Antibody Fv variants against a DUF7718 domain-containing protein

The target is a DUF7718 domain-containing protein from the Parcubacteria group.

Target sequence: MKKVDYIQLLTDKDRVKIEFAQYRGKILKFVVQYYSLINSRWRTIIRIDNHHGFPHMHIYHLHKKEFRIQLDNNDNNNAFTKSKEHIIRNFKKIKENFIFN

Starting Fv, numbered sequentially along each chain: VH: DVQLQESGPSLVKPSQTLSLTCSVTGDYIIFIPWSWIRKFPGNRLEYMGYVIEKRDAYYNPSLKSRISITRDTSKNQYYLDLNSVTTEDTATYYCANYYLEYWGQGTLVTVSA VL: DIVLTQSPATLSVTPGNSVSLSCRASQSVRFFLHWYQQKSHESPRLLIKAASNLDSGIPSRFSGSGSGTDFTLSINSVETEDFGMYFCQQSNTDNRTFGGGTKLEIK

Computed backbone of the complex, before any changes:
């Protein structure tokens, strides 16, 4: 079983925590979590994981309740890859939506 | 860049169901809610609702008995169904993301006998 | 439902002059009030988010102010490409609502 845990720096104020456990090319467990430094605190902006046996997403907002979304994706490798792509492509807008919506 | 494109009929008869498709490129629709908005003649905008998951949607109370918003994540598309239309449903229909930062071009739907 | 009332309904301006557009909410939307521009045959374009925050790529002659129930969009030194419809939109609730719009006409 291969286990990976690292932080990818997007900017000096924006980070992605990536964790996964892989067996024979299949991801069994994963976390993709975007953090940003806001008001002198590191805050989770979004998190995708499969903790309950299916991929799901938490979307946070500074002034409102979070969204919880079950992802319609029954392939952990695909869900993991799409989650990283979504964050890397959109983190500036995701952060703005955390703050302003 | 995220892009949205509406498609569907431009003419619908009264009492029928108006059905539209929004095709999304540049991101996956699974990660945020997606909206429908319409603009009536005379420039009045109305938020119609959003969809999150197959069972989780928000609908404008004025439309709640007639509207359904659904999605197909395998096609990266989401849909509007508006039942029992009248001439008062003549409008330009827009798809947009939940935060209303990305909009489609809009499609004019005329309801006429 | 939160009603957004925009005034004036039509505003005629000579290019180079400055204007202010008003949006009044029937109840507090805190700072969750956004401004959009819509030109003929185009989709709405986000200008200002959360009352005062200029969206990326929007000219600095646009600015927004206000909170609670009273909001203003200002255009300093109007240019010919600025004419069209301007809408406010609140996101404080899921029942998002739009103002009735202000038509900016260039004379």
């Amino acid at each position: 079983m291969k286990k990976v845990d690292y932080i990818q720096l997007l900017t000096d104020k924006d980070r992605v925590k990536i964790e996964f456990a892989q067996y024979r090319g299949k991801i069994l467990k994963f976390v993709v979590q975007y953090y940003s430094l806001i008001n002198s605190r590191w805050r989770t902006i979004i998190r995708i994981d499969n903790h309950h046996g299916f991929p799901h997403m938490h979307i946070y907002h500074l002034h409102k309740k979070e969204f919880r979304i079950q992802l319609d994706n029954n392939d952990n490798n695909n869900a993991f890859t799409k989650s990283k792509e979504h964050i890397i492509r959109n983190f500036k807008k995701i952060k703005e939506n955390f703050i302003f919506n | 860049d995220v892009q949205l494109q509406e498609s569907g009929p431009s003419l619908v008869k009264p009492s029928q169901t108006l059905s539209l498709t929004c095709s999304v490129t540049g991101d996956y629709i699974i990660f945020i809610p997606w909206s429908w908005i319409r603009k009536f003649p005379g420039n009045r905008l109305e938020y119609m609702g959003y969809v999150i998951e197959k069972r989780d949607a928000y609908y404008n109370p004025s439309l709640k008995s007639r509207i359904s918003i659904t999605r197909d994540t395998s096609k990266n598309q989401y849909y509007l169904d508006l039942n029992s239309v009248t001439t008062e449903d003549t409008a330009t229909y827009y798809c947009a993301n939940y935060y209303l930062e990305y909009w489609g071009q809009g499609t004019l739907v005329t309801v006429s006998a | 439902d939160i009603v957004l009332t925009q005034s004036p309904a039509t505003l005629s301006v000579t290019p180079g002059n400055s204007v202010s557009l008003s949006c009044r909410a029937s109840q507090s939307v805190r700072f969750f009030l956004h401004w959009y521009q819509q030109k003929s045959h185009e989709s709405p374009r986000l200008l200002i988010k959360a009352a005062s925050n200029l969206d990326s790529g929007i000219p600095s002659r646009f600015s927004g102010s206000g909170s609670g129930t009273d909001f203003t969009l200002s255009i300093n030194s109007v240019e010919t490409e600025d004419f069209g419809m301007y809408f406010c939109q609140q996101s404080n609730t899921d029942n998002r609502t739009f103002g009735g719009g202000t038509k900016l006409e260039i004379k």

All structures and outcomes described here are computed predictions of the interface, not laboratory measurements.

The first variant carries heavy G26A, in CDR-H1, where the glycine backbone hydrogen-bonds to target Arg89. Introduced into the starting design, the mutation produces a predicted loss in binding. Ala26 makes no stable contact, and the hydrogen bonds from heavy Asp27 to target Asn90 and from heavy Tyr28 to target Glu85 also disappear. Glycine may permit a backbone conformation that positions this whole stretch.

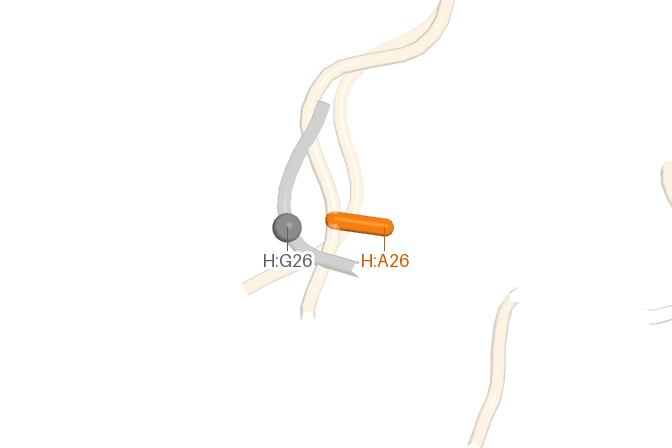
Heavy G26A, with the old binder laid onto the new pose and the old residue in gray and the new in orange; target residues are blue in close-ups, but none is near enough to draw here. In every panel, a dashed line is a polar contact in that particular model; the text counts only contacts that most of the models share.

The next variant combines heavy D27N and Y50R. Asp27 hydrogen-bonds to His86 and Asn90 on a target helix, while Tyr50, in CDR-H2, only grazes target Phe67. The predicted outcome is a loss of affinity. Neither new residue holds a contact, heavy Tyr28 shifts from target Lys82 and Glu85 to His86, and heavy Ile30 leaves target Leu71. The carboxylate may help anchor CDR-H1, although the two mutations cannot be separated.

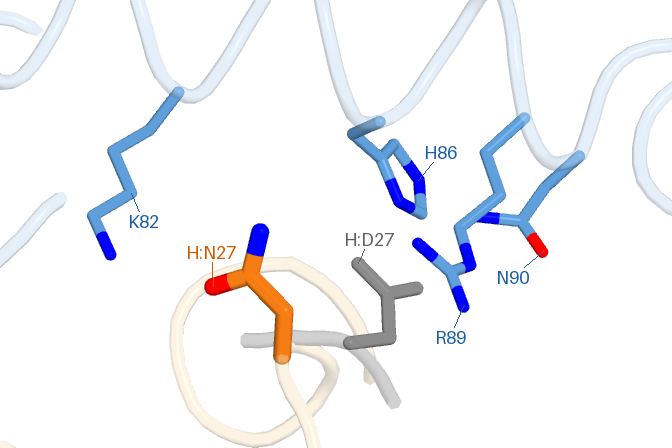
Heavy D27N with target Lys82, His86, Arg89 and Asn90.

Heavy Y50I alters only the tyrosine at the edge of target Phe67. Swapped into the running best, still the starting design, it is predicted to impair binding. Ile50 makes no lasting contact, and heavy Ile52 loses its packing on target Phe67 and Ile69, although heavy Phe31 and Pro33 reach target Ile48 and Ile69, respectively. The aromatic ring may matter mainly by supporting its neighbors.

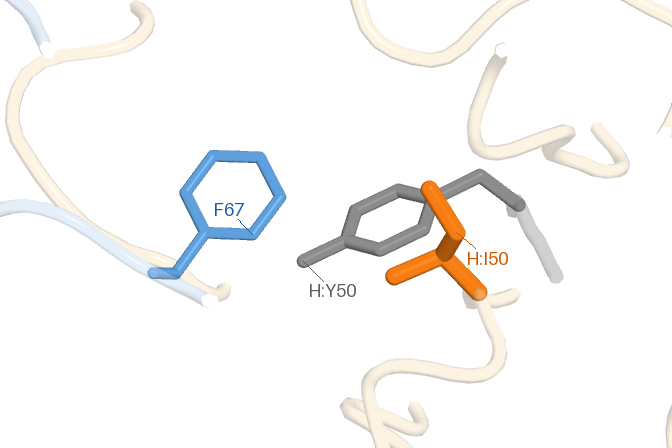
Heavy Y50I with target Phe67.

Light N53L replaces a CDR-L2 asparagine that rests against target Phe100. Applied to the running best, it disfavors binding in the model. Leu53 contacts both Phe100 and Glu96 of the target, and new contacts form elsewhere, including a hydrogen bond from light Lys49 to target Asn97. These additions do not explain the loss, though a nonpolar group beside an acidic side chain could carry a cost.

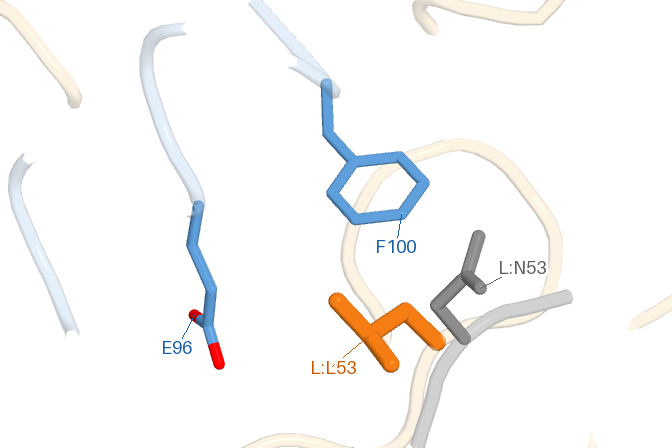
Light N53L with target Glu96 and Phe100.

Light A50R changes another CDR-L2 residue lying against target Phe100. Relative to the running best, it is predicted to be detrimental to binding. Arg50 retains that contact and gains no other. A long, charged side chain probably pays for lost solvation and flexibility at a site that a methyl group already serves.

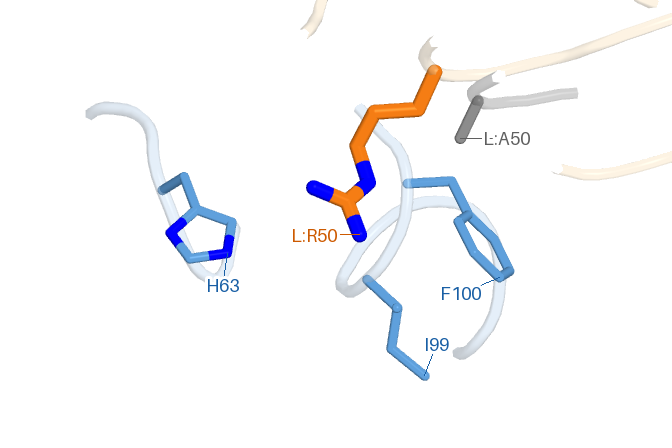
Light A50R with target His63, Ile99 and Phe100.

Heavy E53F replaces a CDR-H2 glutamate that lies against target Gln70 and hydrogen-bonds to its backbone. The mutation produces no net change in predicted binding. Phe53 gives up the hydrogen bond but packs against target Gln70 and Asp72, so the wider contact may offset the lost polar interaction. The running best is unchanged.

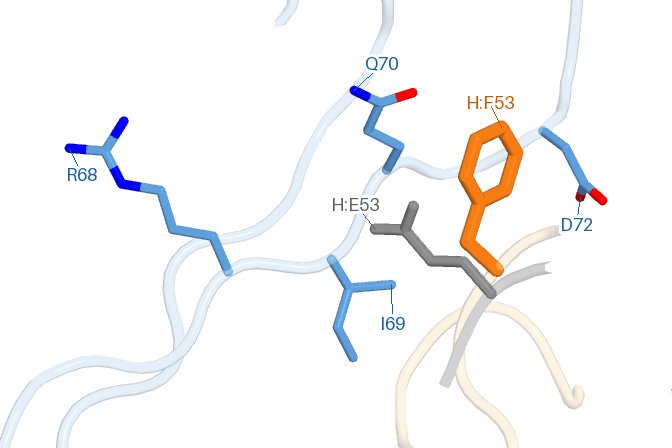
Heavy E53F with target Arg68, Ile69, Gln70 and Asp72.

Heavy Y98F removes the hydroxyl from a CDR-H3 tyrosine that contacts target Phe67. The predicted outcome is essentially no change in affinity. Phe98 packs on the same residue, which suggests that the hydroxyl contributes little. Tyrosine stays in the running best.

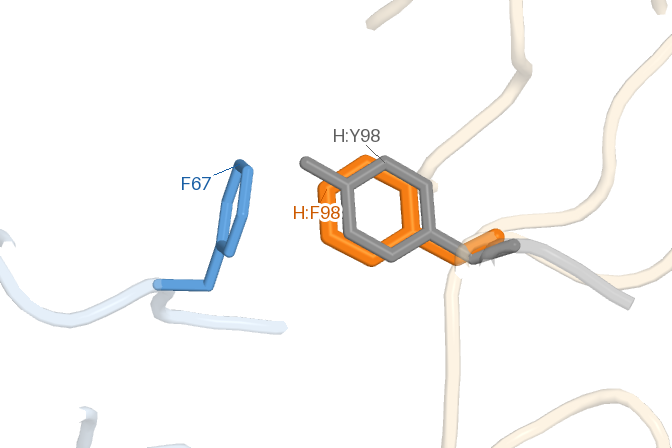
Heavy Y98F with target Phe67.

Light N53Y puts an aromatic residue in place of the asparagine beside target Phe100. This change does not appreciably alter predicted binding and is not carried forward. Tyr53 contacts only Phe100, as the asparagine does. The position evidently has room for a large side chain, but pairing the two rings brings no apparent benefit.

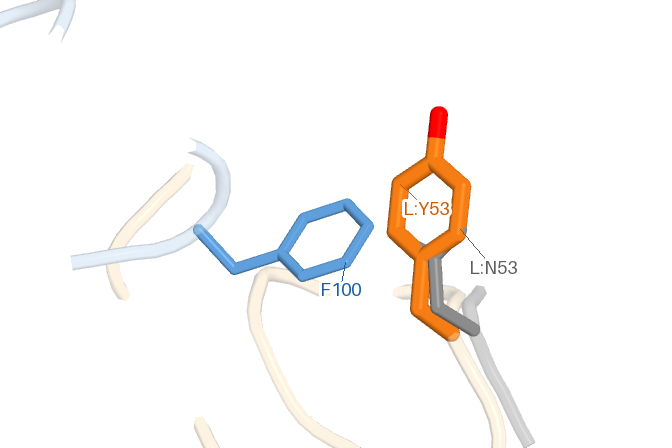
Light N53Y with target Phe100.

Heavy Y98L and light N53M are made together, at residues that touch target Phe67 and Phe100, respectively. Applied to the running best, the pair is predicted to disfavor binding. Each new side chain keeps its partner, and heavy Phe31 and Pro33 again reach target Ile48 and Ile69, so the contacts offer no explanation. Leucine may match Phe67 less well than a ring does, or methionine may suit light position 53 as poorly as leucine does; neither mutation is tested alone.

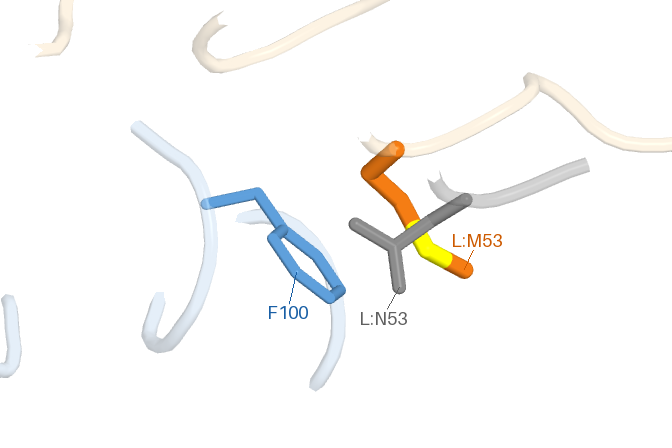
Light N53M with target Phe100.

Another variant pairs heavy Y50I with light F31L. Heavy Tyr50 skims target Phe67, and light Phe31, in CDR-L1, packs against His63 in a target loop. The combination is expected to be strongly detrimental to binding. Neither replacement keeps a stable contact, and heavy Ile52 loses target Ile69. The drop exceeds that of Y50I alone, suggesting that losing the ring against His63 adds a penalty, at least in this background.

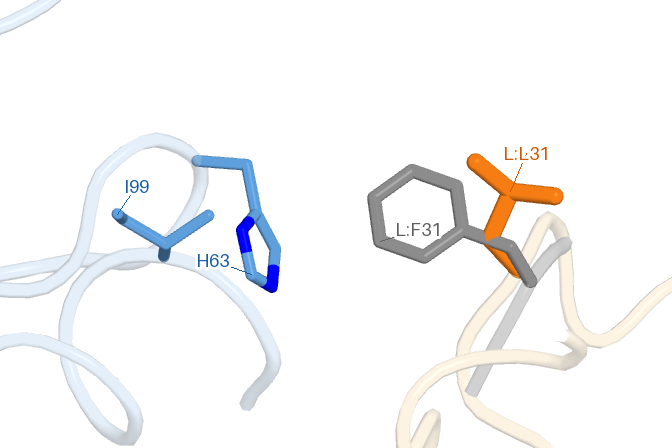
Light F31L with target His63 and Ile99.

Heavy Y99N shortens a CDR-H3 residue that hydrogen-bonds to target His61 and packs against His61, Asn97 and Asn101. Introduced into the running best, it produces a computed loss in binding. Asn99 still touches target Asn101 and hydrogen-bonds to Asn97, but no longer reaches His61. Heavy Glu101 loses its own bond to Asn97 and sits near the like charge of target Glu96. Tyrosine's length probably lets it bridge the target's loop and helix as asparagine cannot.

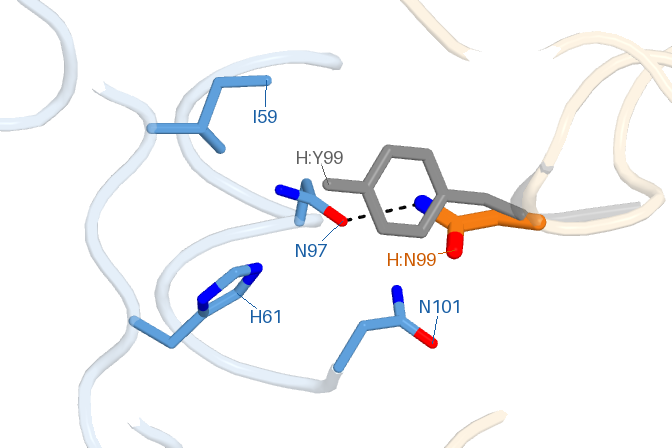
Heavy Y99N with target Ile59, His61, Asn97 and Asn101.

Heavy I30M and I32S change CDR-H1 together. Ile30 packs against target Leu71, while Ile32 only brushes target Ile59 and Ile69. The predicted outcome is a gain of affinity, and this variant becomes the running best. Met30 keeps Leu71 and extends to target Lys82, while Ser32 remains in marginal contact with Ile69. The longer, flexible methionine may fit this surface better, or serine may relieve crowding in the loop, but the gain cannot be assigned to either alone.

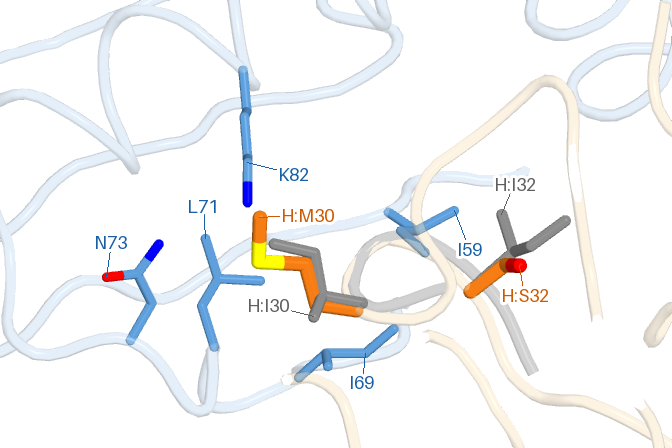
Heavy I30M and I32S with target Ile59, Ile69, Leu71, Asn73 and Lys82.

Heavy F31Y adds a hydroxyl to the ring nestled among target Met57, Leu71, Lys82, Ser83 and His86. Swapped into the new running best, it impairs modelled binding. Tyr31 keeps those contacts, touches target Ile48 and hydrogen-bonds to the side chain and backbone of target Ser83. Meanwhile, heavy Arg71 loses a bond to the backbone of target Gln70. The new hydrogen bonds may not repay the cost of burying a hydroxyl in a partly hydrophobic pocket.

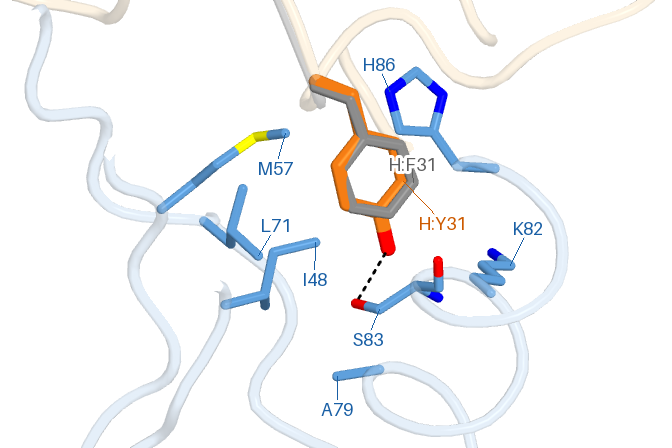
Heavy F31Y with target Ile48, Met57, Leu71, Ala79, Lys82, Ser83 and His86.

Heavy E53D removes a methylene from the glutamate bonded to the backbone of target Gln70. The mutation is predicted to favor binding and is adopted into the running best. Asp53 preserves both the hydrogen bond and the packing. In addition, the heavy Lys54 backbone bonds to target Asp72, heavy Met30 reaches target Asn73, and heavy Pro33 meets target Ile69. The shorter side chain plausibly makes the same bond with less flexibility to lose, while drawing CDR-H2 closer.

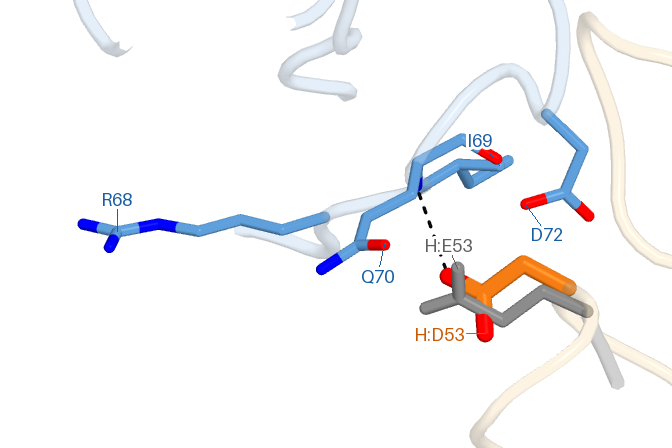
Heavy E53D with target Arg68, Ile69, Gln70 and Asp72.

Heavy F31Y is next combined with light D55V. Heavy Phe31 occupies its pocket, which now includes target Ile48, and light Asp55, in CDR-L2, forms a salt bridge with target Lys93 while lying near target Glu96. Relative to the running best, the pair is likely detrimental to binding. Tyr31 again bonds to target Ser83, whereas Val55 makes no stable contact, removing both the salt bridge and the possible repulsion from Glu96. Because F31Y is already unfavorable alone, the effect of D55V remains uncertain.

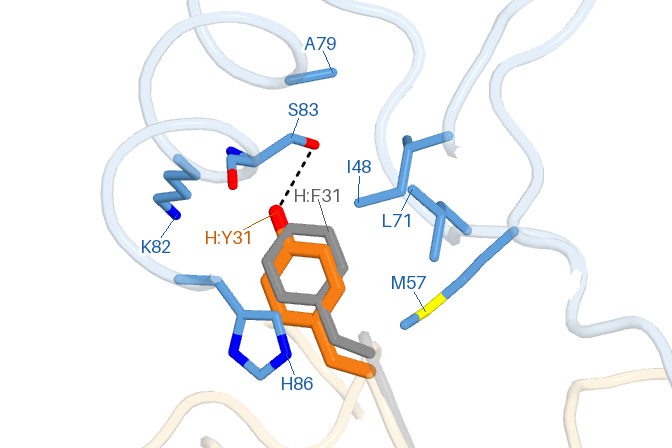
Heavy F31Y with target Ile48, Met57, Leu71, Ala79, Lys82, Ser83 and His86.

Heavy S32N enlarges the serine that lightly touches target Ile69. It produces no net change in predicted binding, and serine is retained. Asn32 grazes target Ile59, Ile69 and His86. The heavy Gly26 backbone regains its bond to target Arg89, while heavy Phe31 loses target Ile48. Position 32 appears peripheral enough to accept either small polar residue.

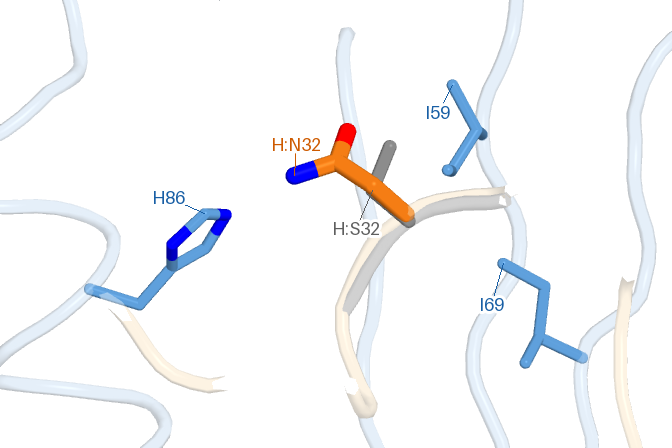
Heavy S32N with target Ile59, Ile69 and His86.

The best design overall carries heavy I30M, I32S and E53D, with the light chain unchanged. Its predicted binding is far better than that of the starting design, and its interface is modelled with confidence.

Final Fv: VH: DVQLQESGPSLVKPSQTLSLTCSVTGDYIMFSPWSWIRKFPGNRLEYMGYVIDKRDAYYNPSLKSRISITRDTSKNQYYLDLNSVTTEDTATYYCANYYLEYWGQGTLVTVSA VL: DIVLTQSPATLSVTPGNSVSLSCRASQSVRFFLHWYQQKSHESPRLLIKAASNLDSGIPSRFSGSGSGTDFTLSINSVETEDFGMYFCQQSNTDNRTFGGGTKLEIK

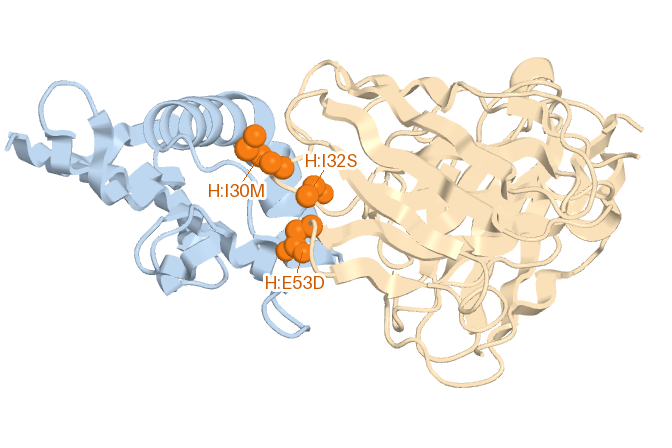
The whole final complex, with the target in pale blue, the binder in pale orange and the side chains that differ from the start as orange spheres.

For this target, the predictions favor a core of aromatic and hydrophobic heavy-chain residues. Phenylalanine at position 31 fills the pocket formed by target Ile48, Met57, Leu71, Lys82, Ser83 and His86. Heavy Pro33 and Ile52 cover target Phe67 and Ile69, apparently supported by heavy Tyr50, and heavy Tyr99 spans target His61, Asn97 and Asn101. Heavy position 98 accepts tyrosine or phenylalanine. Around this core, the heavy chain does best with glycine at 26, methionine at 30 together with a small polar residue at 32, and a short acid at 53 to meet the backbone of target Gln70.

The favored design also keeps heavy Asp27 against target His86 and Asn90, and salt bridges from heavy Arg71 to target Asp72, heavy Glu101 and light Asp55 to target Lys93, and light Lys49 to target Glu96, although none of these residues is changed in isolation. In the light chain, the predictions support keeping Phe31, with alanine at 50 and asparagine or tyrosine at 53 against target Phe100.

They argue against a hydroxyl on heavy Phe31, smaller replacements for heavy Tyr50 or Tyr99, arginine at light position 50 and leucine at light position 53. Extra contacts alone are a poor guide here, since several variants gain them and still lose predicted affinity.